Interviewer: The target is a YbhB/YbcL family Raf kinase inhibitor-like protein from Echinicola: MKRHALNISCSKILKDNRIPTIYTCDGNNVNPPFKTGNLPKNTKSIAVIMEDIEMSQGESVHWLAYNIPAVGIIKENEKNCICGLNDFNKKGYTGPCPDHGLHKYLFRIYALDDFLYFYHENVSRLDVEEGIRYHIIGYGELVGYYERSEQFNLVKIAG

The starting design is a 65-residue minibinder: MERKVKKVRQYDEDQRIILFVFELDGKEYPVLFPAWLLEQMSEEQVDDMLDRKYEKIVKREEKRR

The predicted pose of the binder on its target:
Amino acid sequence: MKRHALNISCSKILKDNRIPTIYTCDGNNVNPPFKTGNLPKNTKSIAVIMEDIEMSQGESVHWLAYNIPAVGIIKENEKNCICGLNDFNKKGYTGPCPDHGLHKYLFRIYALDDFLYFYHENVSRLDVEEGIRYHIIGYGELVGYYERSEQFNLVKIAG
Amino acid sequence: MERKVKKVRQYDEDQRIILFVFELDGKEYPVLFPAWLLEQMSEEQVDDMLDRKYEKIVKREEKRR
Repeated sequence: MKRHALNISCSKILKDNRIPTIYTCDGNNVNPPFKTGNLPKNTKSIAVIMEDIEMSQGESVHWLAYNIPAVGIIKENEKNCICGLNDFNKKGYTGPCPDHGLHKYLFRIYALDDFLYFYHENVSRLDVEEGIRYHIIGYGELVGYYERSEQFNLVKIAG
Repeated sequence: MERKVKKVRQYDEDQRIILFVFELDGKEYPVLFPAWLLEQMSEEQVDDMLDRKYEKIVKREEKRR
């Protein structure tokens, strides 16, 4: 079966693809909104895996959300979802908070033909990836960038 | 077969996530459900779903023995 392409967009991520500060550790630390266009008719739920793709290991997974309503949108600060344990030991969204430089963040959004259920707590990235493997009927991506420029704008620095 | 499951009344502050804890042979299996899904289901549909989840637990435990 061909993987159906979703049309993923975020009205808050403008032409430079910068993630607004409100959705980062420097703001409200909540997920941005998304439009999930072109959903297959038989979509039952949405899953999201957000990753800092400048990190090869360690704290790369920022958001593991699943069983999101398949209604064409994911709300800002979406509460109608279940979150797995991200790489910051939180069951939720942890916004961009790069130590240095500009980091690239990938939102992978999956349309599923079923709901995901796990029979244990602390659902991992691997659990979600394994759980969606045979249920993916649509896929889309969105890339965002973020850099903590306030770190270099310390007005107290005499240099 | 009679399933052993309880609904946790306040798993999260906003009651957007519903926790059901299944029990088999002294072990507990927490399963999270989104409230929005359960709100769209009849009582019979919820019962059928809970029965299917319990049957899955029983089968998994039988394989491990």

Where do they meet?

Designer: On target loops, around Asn67 to Pro69, Lys79 to Ile82, and Phe115 to Glu121. The binder mainly presents its third strand and two helices. Every structure and binding effect here is computed, so however plausible, none is a measurement.

Interviewer: After K53N, is the binder predicted to hold the target more or less avidly?

Designer: Much more avidly, so this becomes the current lead. Like the lysine, Asn53 on the second helix lies against target Tyr117 and Tyr119, but it adds a hydrogen bond to Tyr119. Binder Met49 also gains contact with Tyr117. A short, neutral amide probably suits these rings better than a long, charged chain.

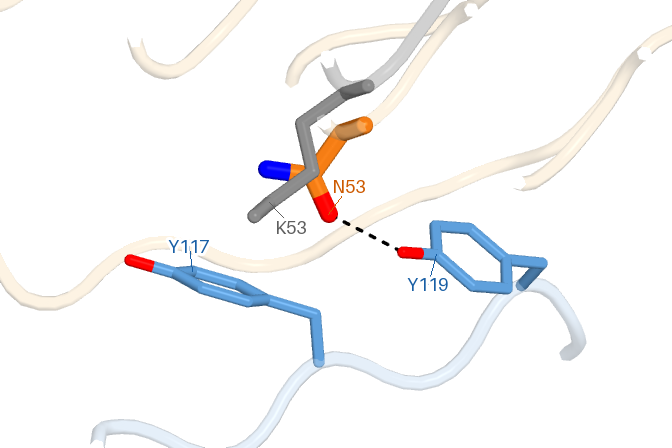
K53N beside target Tyr117 and Tyr119, with the old side chain gray, the new one orange and target residues blue. Dashes in these pictures mark polar contacts in a single prediction; only those that persist from model to model count as bonds in the text.

Interviewer: Will the target be bound less tightly after R16M?

Designer: Yes, less tightly, by prediction. Arg16, in a binder loop, hydrogen-bonds to target Asn80. Methionine only grazes Lys79 and Asn80, and its side chain has no donor to replace that bond.

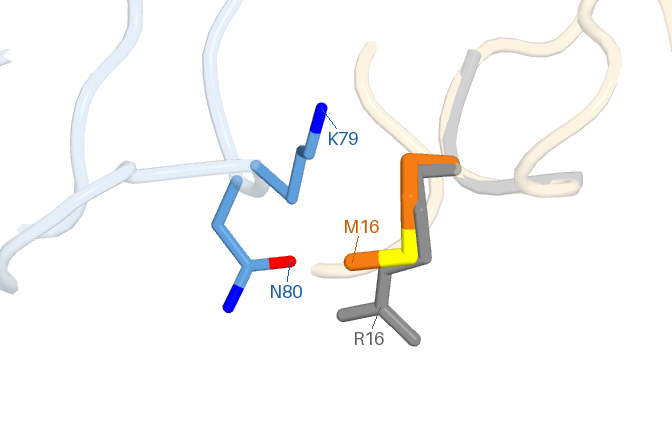
R16M with target Lys79 and Asn80.

Interviewer: Tag the L37F variant: better, worse or tie?

Designer: Far worse, as modelled. Either side chain on the first helix meets target Phe115, but binder Trp36 now loses its packing against target Asn67. The rigid ring may displace its neighbor.

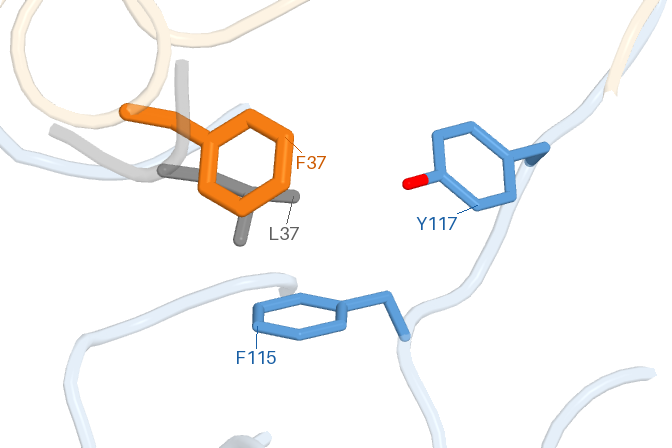
L37F with target Phe115 and Tyr117.

Interviewer: And after L37Y, more avid or less?

Designer: Less avid, the prediction suggests. Tyrosine keeps leucine's contact with target Phe115 and adds a hydrogen bond to Tyr117. That may soften the cost of a ring here, but Leu37 stays.

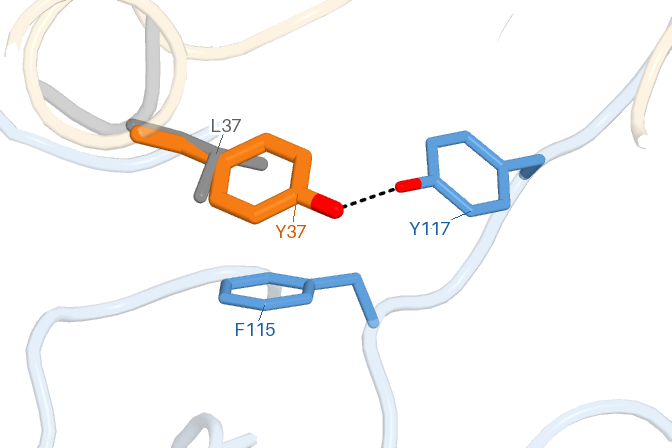
L37Y with target Phe115 and Tyr117.

Interviewer: Is binding expected to loosen with V31W+P34F?

Designer: Yes, greatly, and the variant cannot be placed reliably. On the third strand, Val31 rests against target Tyr117 and Tyr119, and Pro34 against Asn67 and Ile82. Large rings may crowd these spots, though I can't apportion blame.

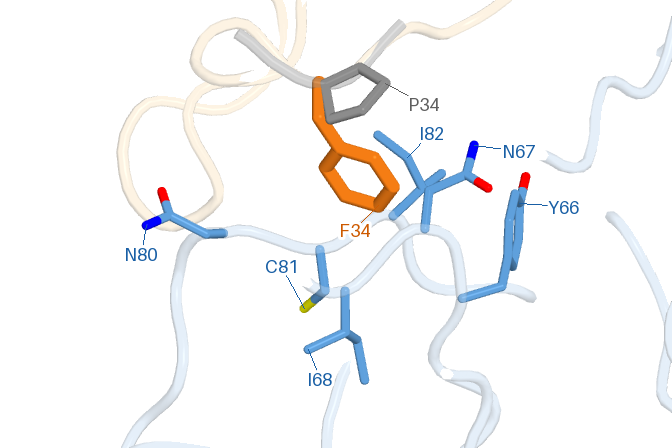
P34F laid onto the earlier design's pose, near target Asn67, Asn80 and Ile82.

Interviewer: How would you tag W36K+L37M?

Designer: Far worse in prediction, with no trustworthy arrangement. Binder Trp36 hydrogen-bonds to the backbone of target Asn67 and touches Ile68, Pro69, Asn80 and Phe115, which Leu37 also meets. Lysine would struggle to replace that broad surface, but the substitutions aren't separated.

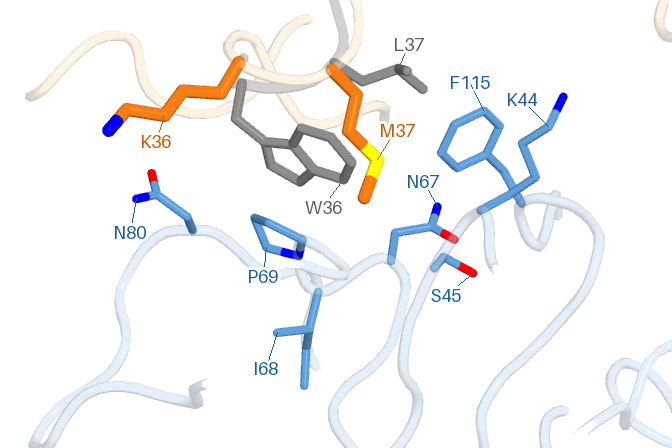
W36K+L37M near target Asn67, Pro69, Asn80 and Phe115.

Interviewer: Does V31R raise or lower predicted avidity?

Designer: It lowers it sharply, leaving the binding mode uncertain. This substitution comes alone, so position 31 matters. Valine's compact, nonpolar side chain presumably fits against target Tyr117 and Tyr119 where a long, charged one cannot.

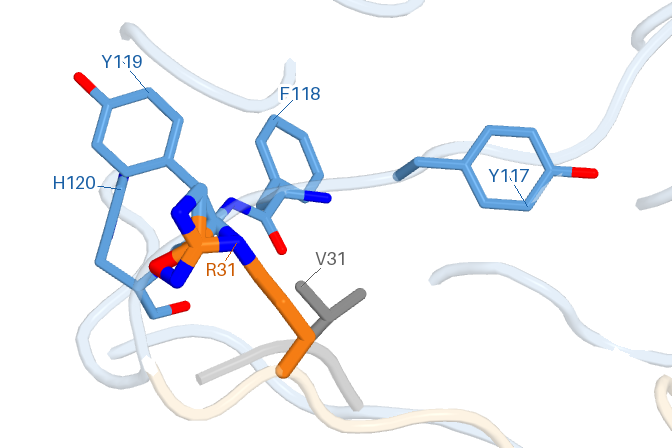
V31R beside target Tyr117 through His120.

Interviewer: Should the target be held less tightly after Y29F+L32Y?

Designer: No, about equally tightly in the model. Binder Phe29 keeps the contact with target Tyr119, suggesting the hydroxyl is dispensable. Binder Tyr32 retains leucine's contact with Ile82 and adds a hydrogen bond to Glu121, without net gain. Neither is kept.

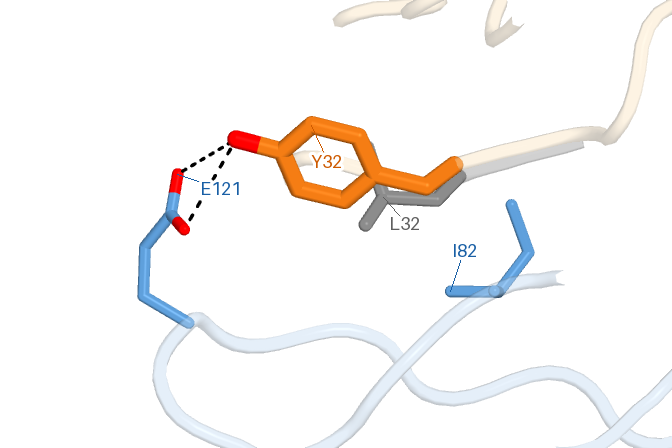
L32Y with target Ile82 and Glu121.

Interviewer: Better, worse or tie for P34Q+R60K?

Designer: A predicted tie, so the current lead stands. Binder Gln34 still touches target Ile82 and hydrogen-bonds to the Asn67 backbone, while Trp36 loses that same bond and its packing against Asn67 and Ile68. Binder Lys60 merely brushes Tyr119, where arginine rested. Gains and losses may cancel.

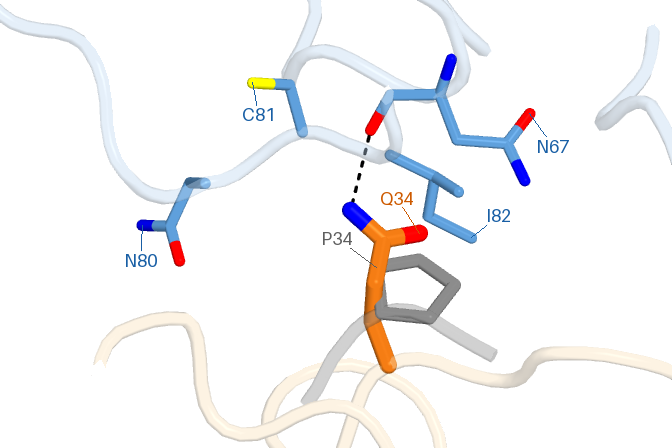
P34Q near target Asn67, Asn80 and Ile82.

Interviewer: After D14E+I17V, is binding more or less avid?

Designer: Apparently neither; computed binding looks unchanged, and neither is adopted. Glu14, like aspartate, offers a negative charge in the binder loop just within reach of target Lys79. Val17 on the second strand preserves isoleucine's contact with Ile82. Both changes are conservative.

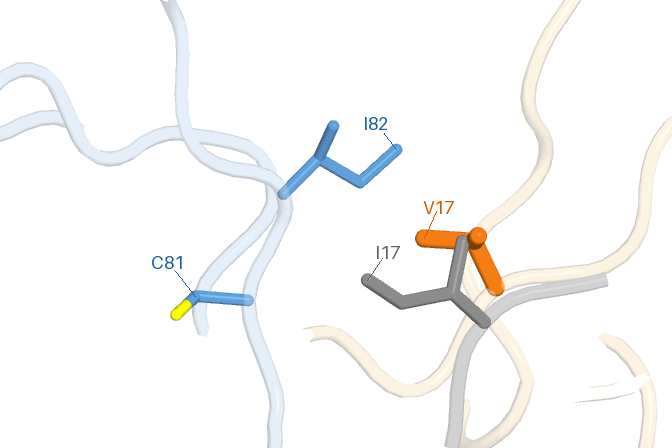
I17V with target Cys81 and Ile82.

Interviewer: Will R16E weaken the hold?

Designer: Yes, it is predicted to weaken greatly, with no dependable placement. Glutamate reverses the charge and cannot donate arginine's hydrogen bond to target Asn80. Methionine lacks a donor too, so that bond may explain both results.

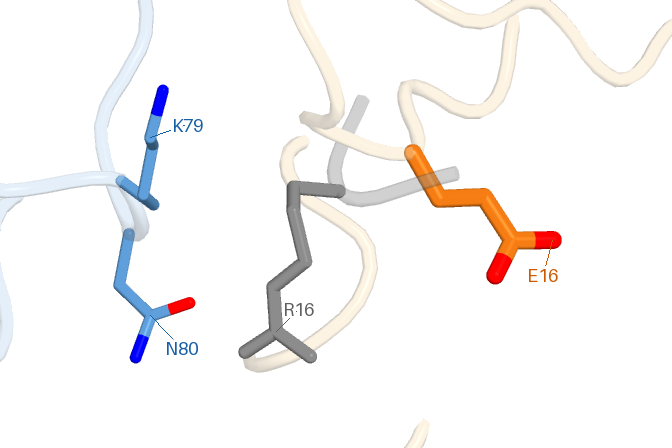
R16E near target Lys79 and Asn80.

Interviewer: What tag does D14I+N53T get?

Designer: Far worse, as computed, and the complex is too uncertain to read. Isoleucine removes the binder's charge near target Lys79, and threonine may be too short for Asn53's bond to Tyr119. Either could be responsible.

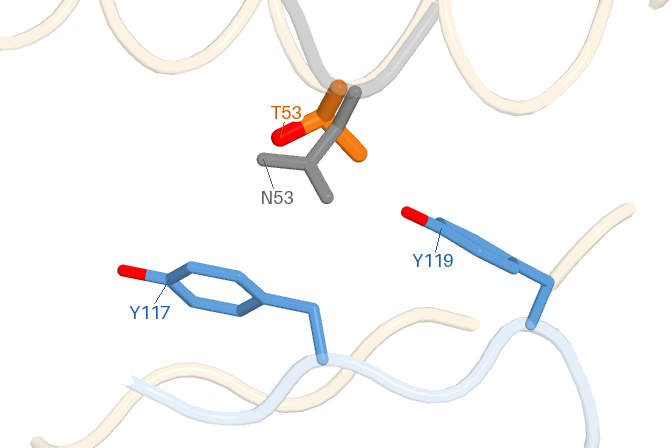
N53T near target Tyr117 and Tyr119.

Interviewer: More avid or less with N53S+K56L?

Designer: Much less, the prediction says, again without a clear binding mode. Binder Asn53 and Lys56 both lie against target Tyr119, so two of that ring's partners change together. Losing the amide is a plausible cause, but unproven.

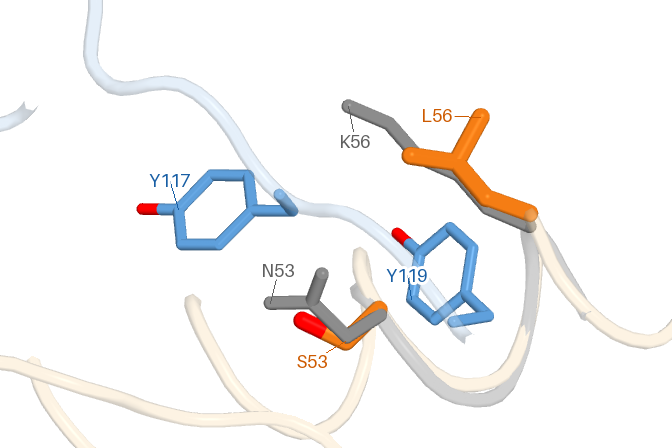
N53S+K56L near target Tyr117 and Tyr119.

Interviewer: Does modelled binding slacken after P30Q+V31K?

Designer: Yes, drastically, and no convincing complex emerges. Binder Pro30 normally sits against target His120. Lysine at 31 puts a long, charged chain by Tyr117 and Tyr119, as arginine did, which could suffice. Glutamine's share is unknown.

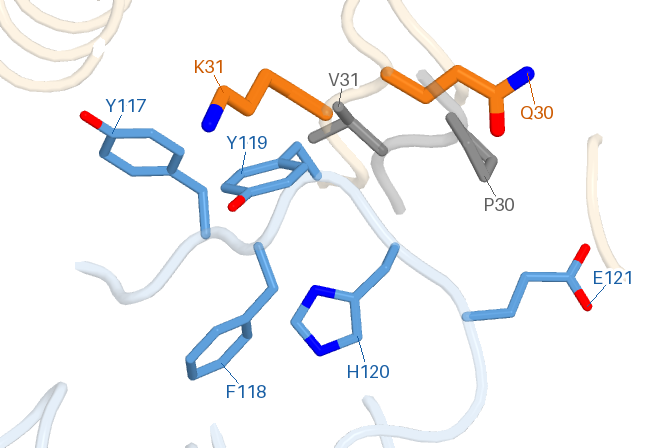
P30Q+V31K beside target Tyr117 through Glu121.

Interviewer: Your tag for W36Y+M49L?

Designer: Far better by prediction, and both enter the current lead. Binder Tyr36 keeps the hydrogen bond to the target's Asn67 backbone and contacts with Pro69 and Asn80, but gives up tryptophan's packing against Asn67, Ile68 and Phe115. Leu49 on the second helix meets Tyr117 as methionine did. The contacts don't explain the gain, and neither substitution can claim it alone.

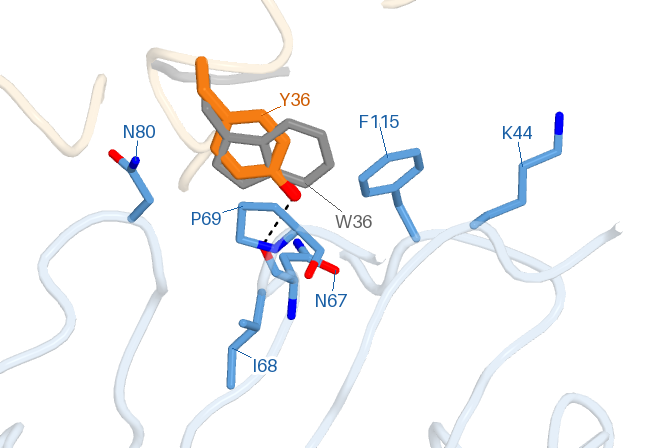
W36Y near target Asn67, Pro69, Asn80 and Phe115.

Interviewer: Does L37M+V46L make binding more or less avid?

Designer: Neither, as far as the model shows, so both are dropped. Binder Met37 reaches target Tyr117 as well as Phe115, while position 46 has no steady target contact either way. Meanwhile binder Pro30 loses Glu121 and Val31 loses Tyr117, perhaps offsetting the addition.

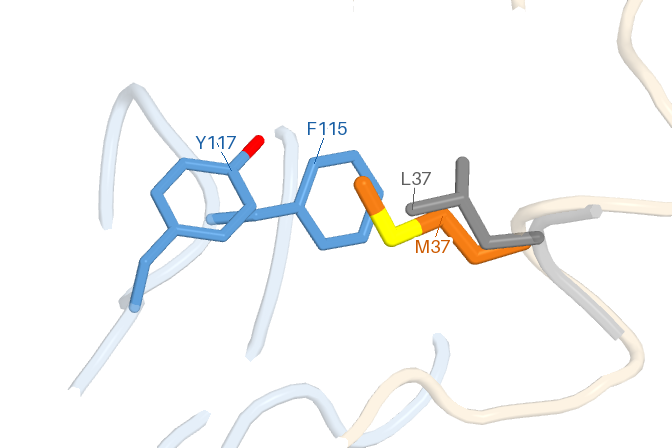
L37M with target Phe115 and Tyr117.

Interviewer: Will the target be bound less tightly after D14A?

Designer: Yes, less tightly, the prediction indicates. Aspartate and alanine both only skim target Lys79, so contacts say little. Charge attraction can act without close contact, which would fit the earlier tie with a glutamate here.

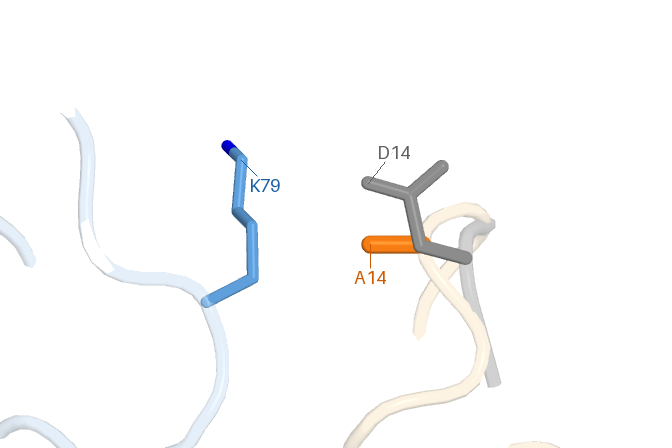
D14A with target Lys79.

Interviewer: And I17M+L37V: better, worse or tie?

Designer: Far worse, as predicted for the pair. Binder Met17 meets target Ile82 more fully than isoleucine did, and Val37 still touches Phe115. But binder Tyr29 loses Tyr119, and Pro30 loses His120 and Glu121. One substitution or both may shift the third strand away.

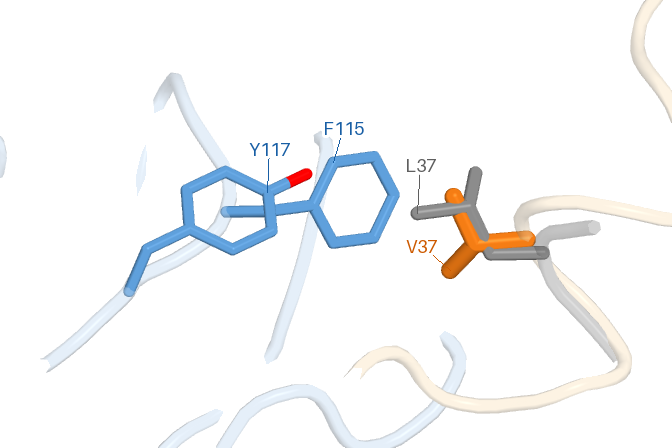
L37V with target Phe115 and Tyr117.

Interviewer: Which design comes out best overall?

Designer: The one carrying K53N+W36Y+M49L, with a confidently modelled interface and far better predicted binding than the start: MERKVKKVRQYDEDQRIILFVFELDGKEYPVLFPAYLLEQMSEEQVDDLLDRNYEKIVKREEKRR

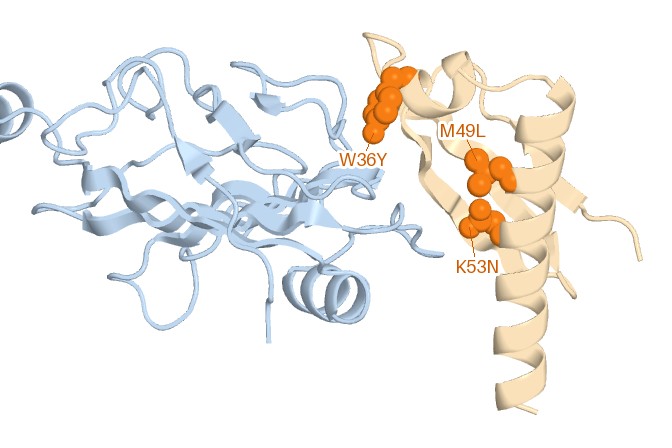
The whole final complex, with the target pale blue, the binder pale orange and side chains that differ from the start as orange spheres.

Interviewer: So what does this target want from a binder?

Designer: The predictions favor surrounding target Tyr117 and Tyr119. Binder Val31 supplies a compact nonpolar contact and Asn53 a short hydrogen-bonding amide, supported by Tyr29, Phe33, Leu49, Lys56, Ile57 and Arg60. Alongside them, binder Pro30 forms a backbone hydrogen bond with target His120.

They also favor an aromatic hydrogen-bond donor at binder position 36 facing the target's Asn67 backbone, best as tyrosine paired with Leu49, and a leucine-sized aliphatic chain at 37 against target Phe115. Near target Lys79 and Asn80, they prefer arginine at 16 and an acid at 14.

They argue against rings at 37, long charged chains at 31, and removing either loop charge. An added hydrogen bond is not enough in itself, and is best judged alongside what happens to the neighboring contacts.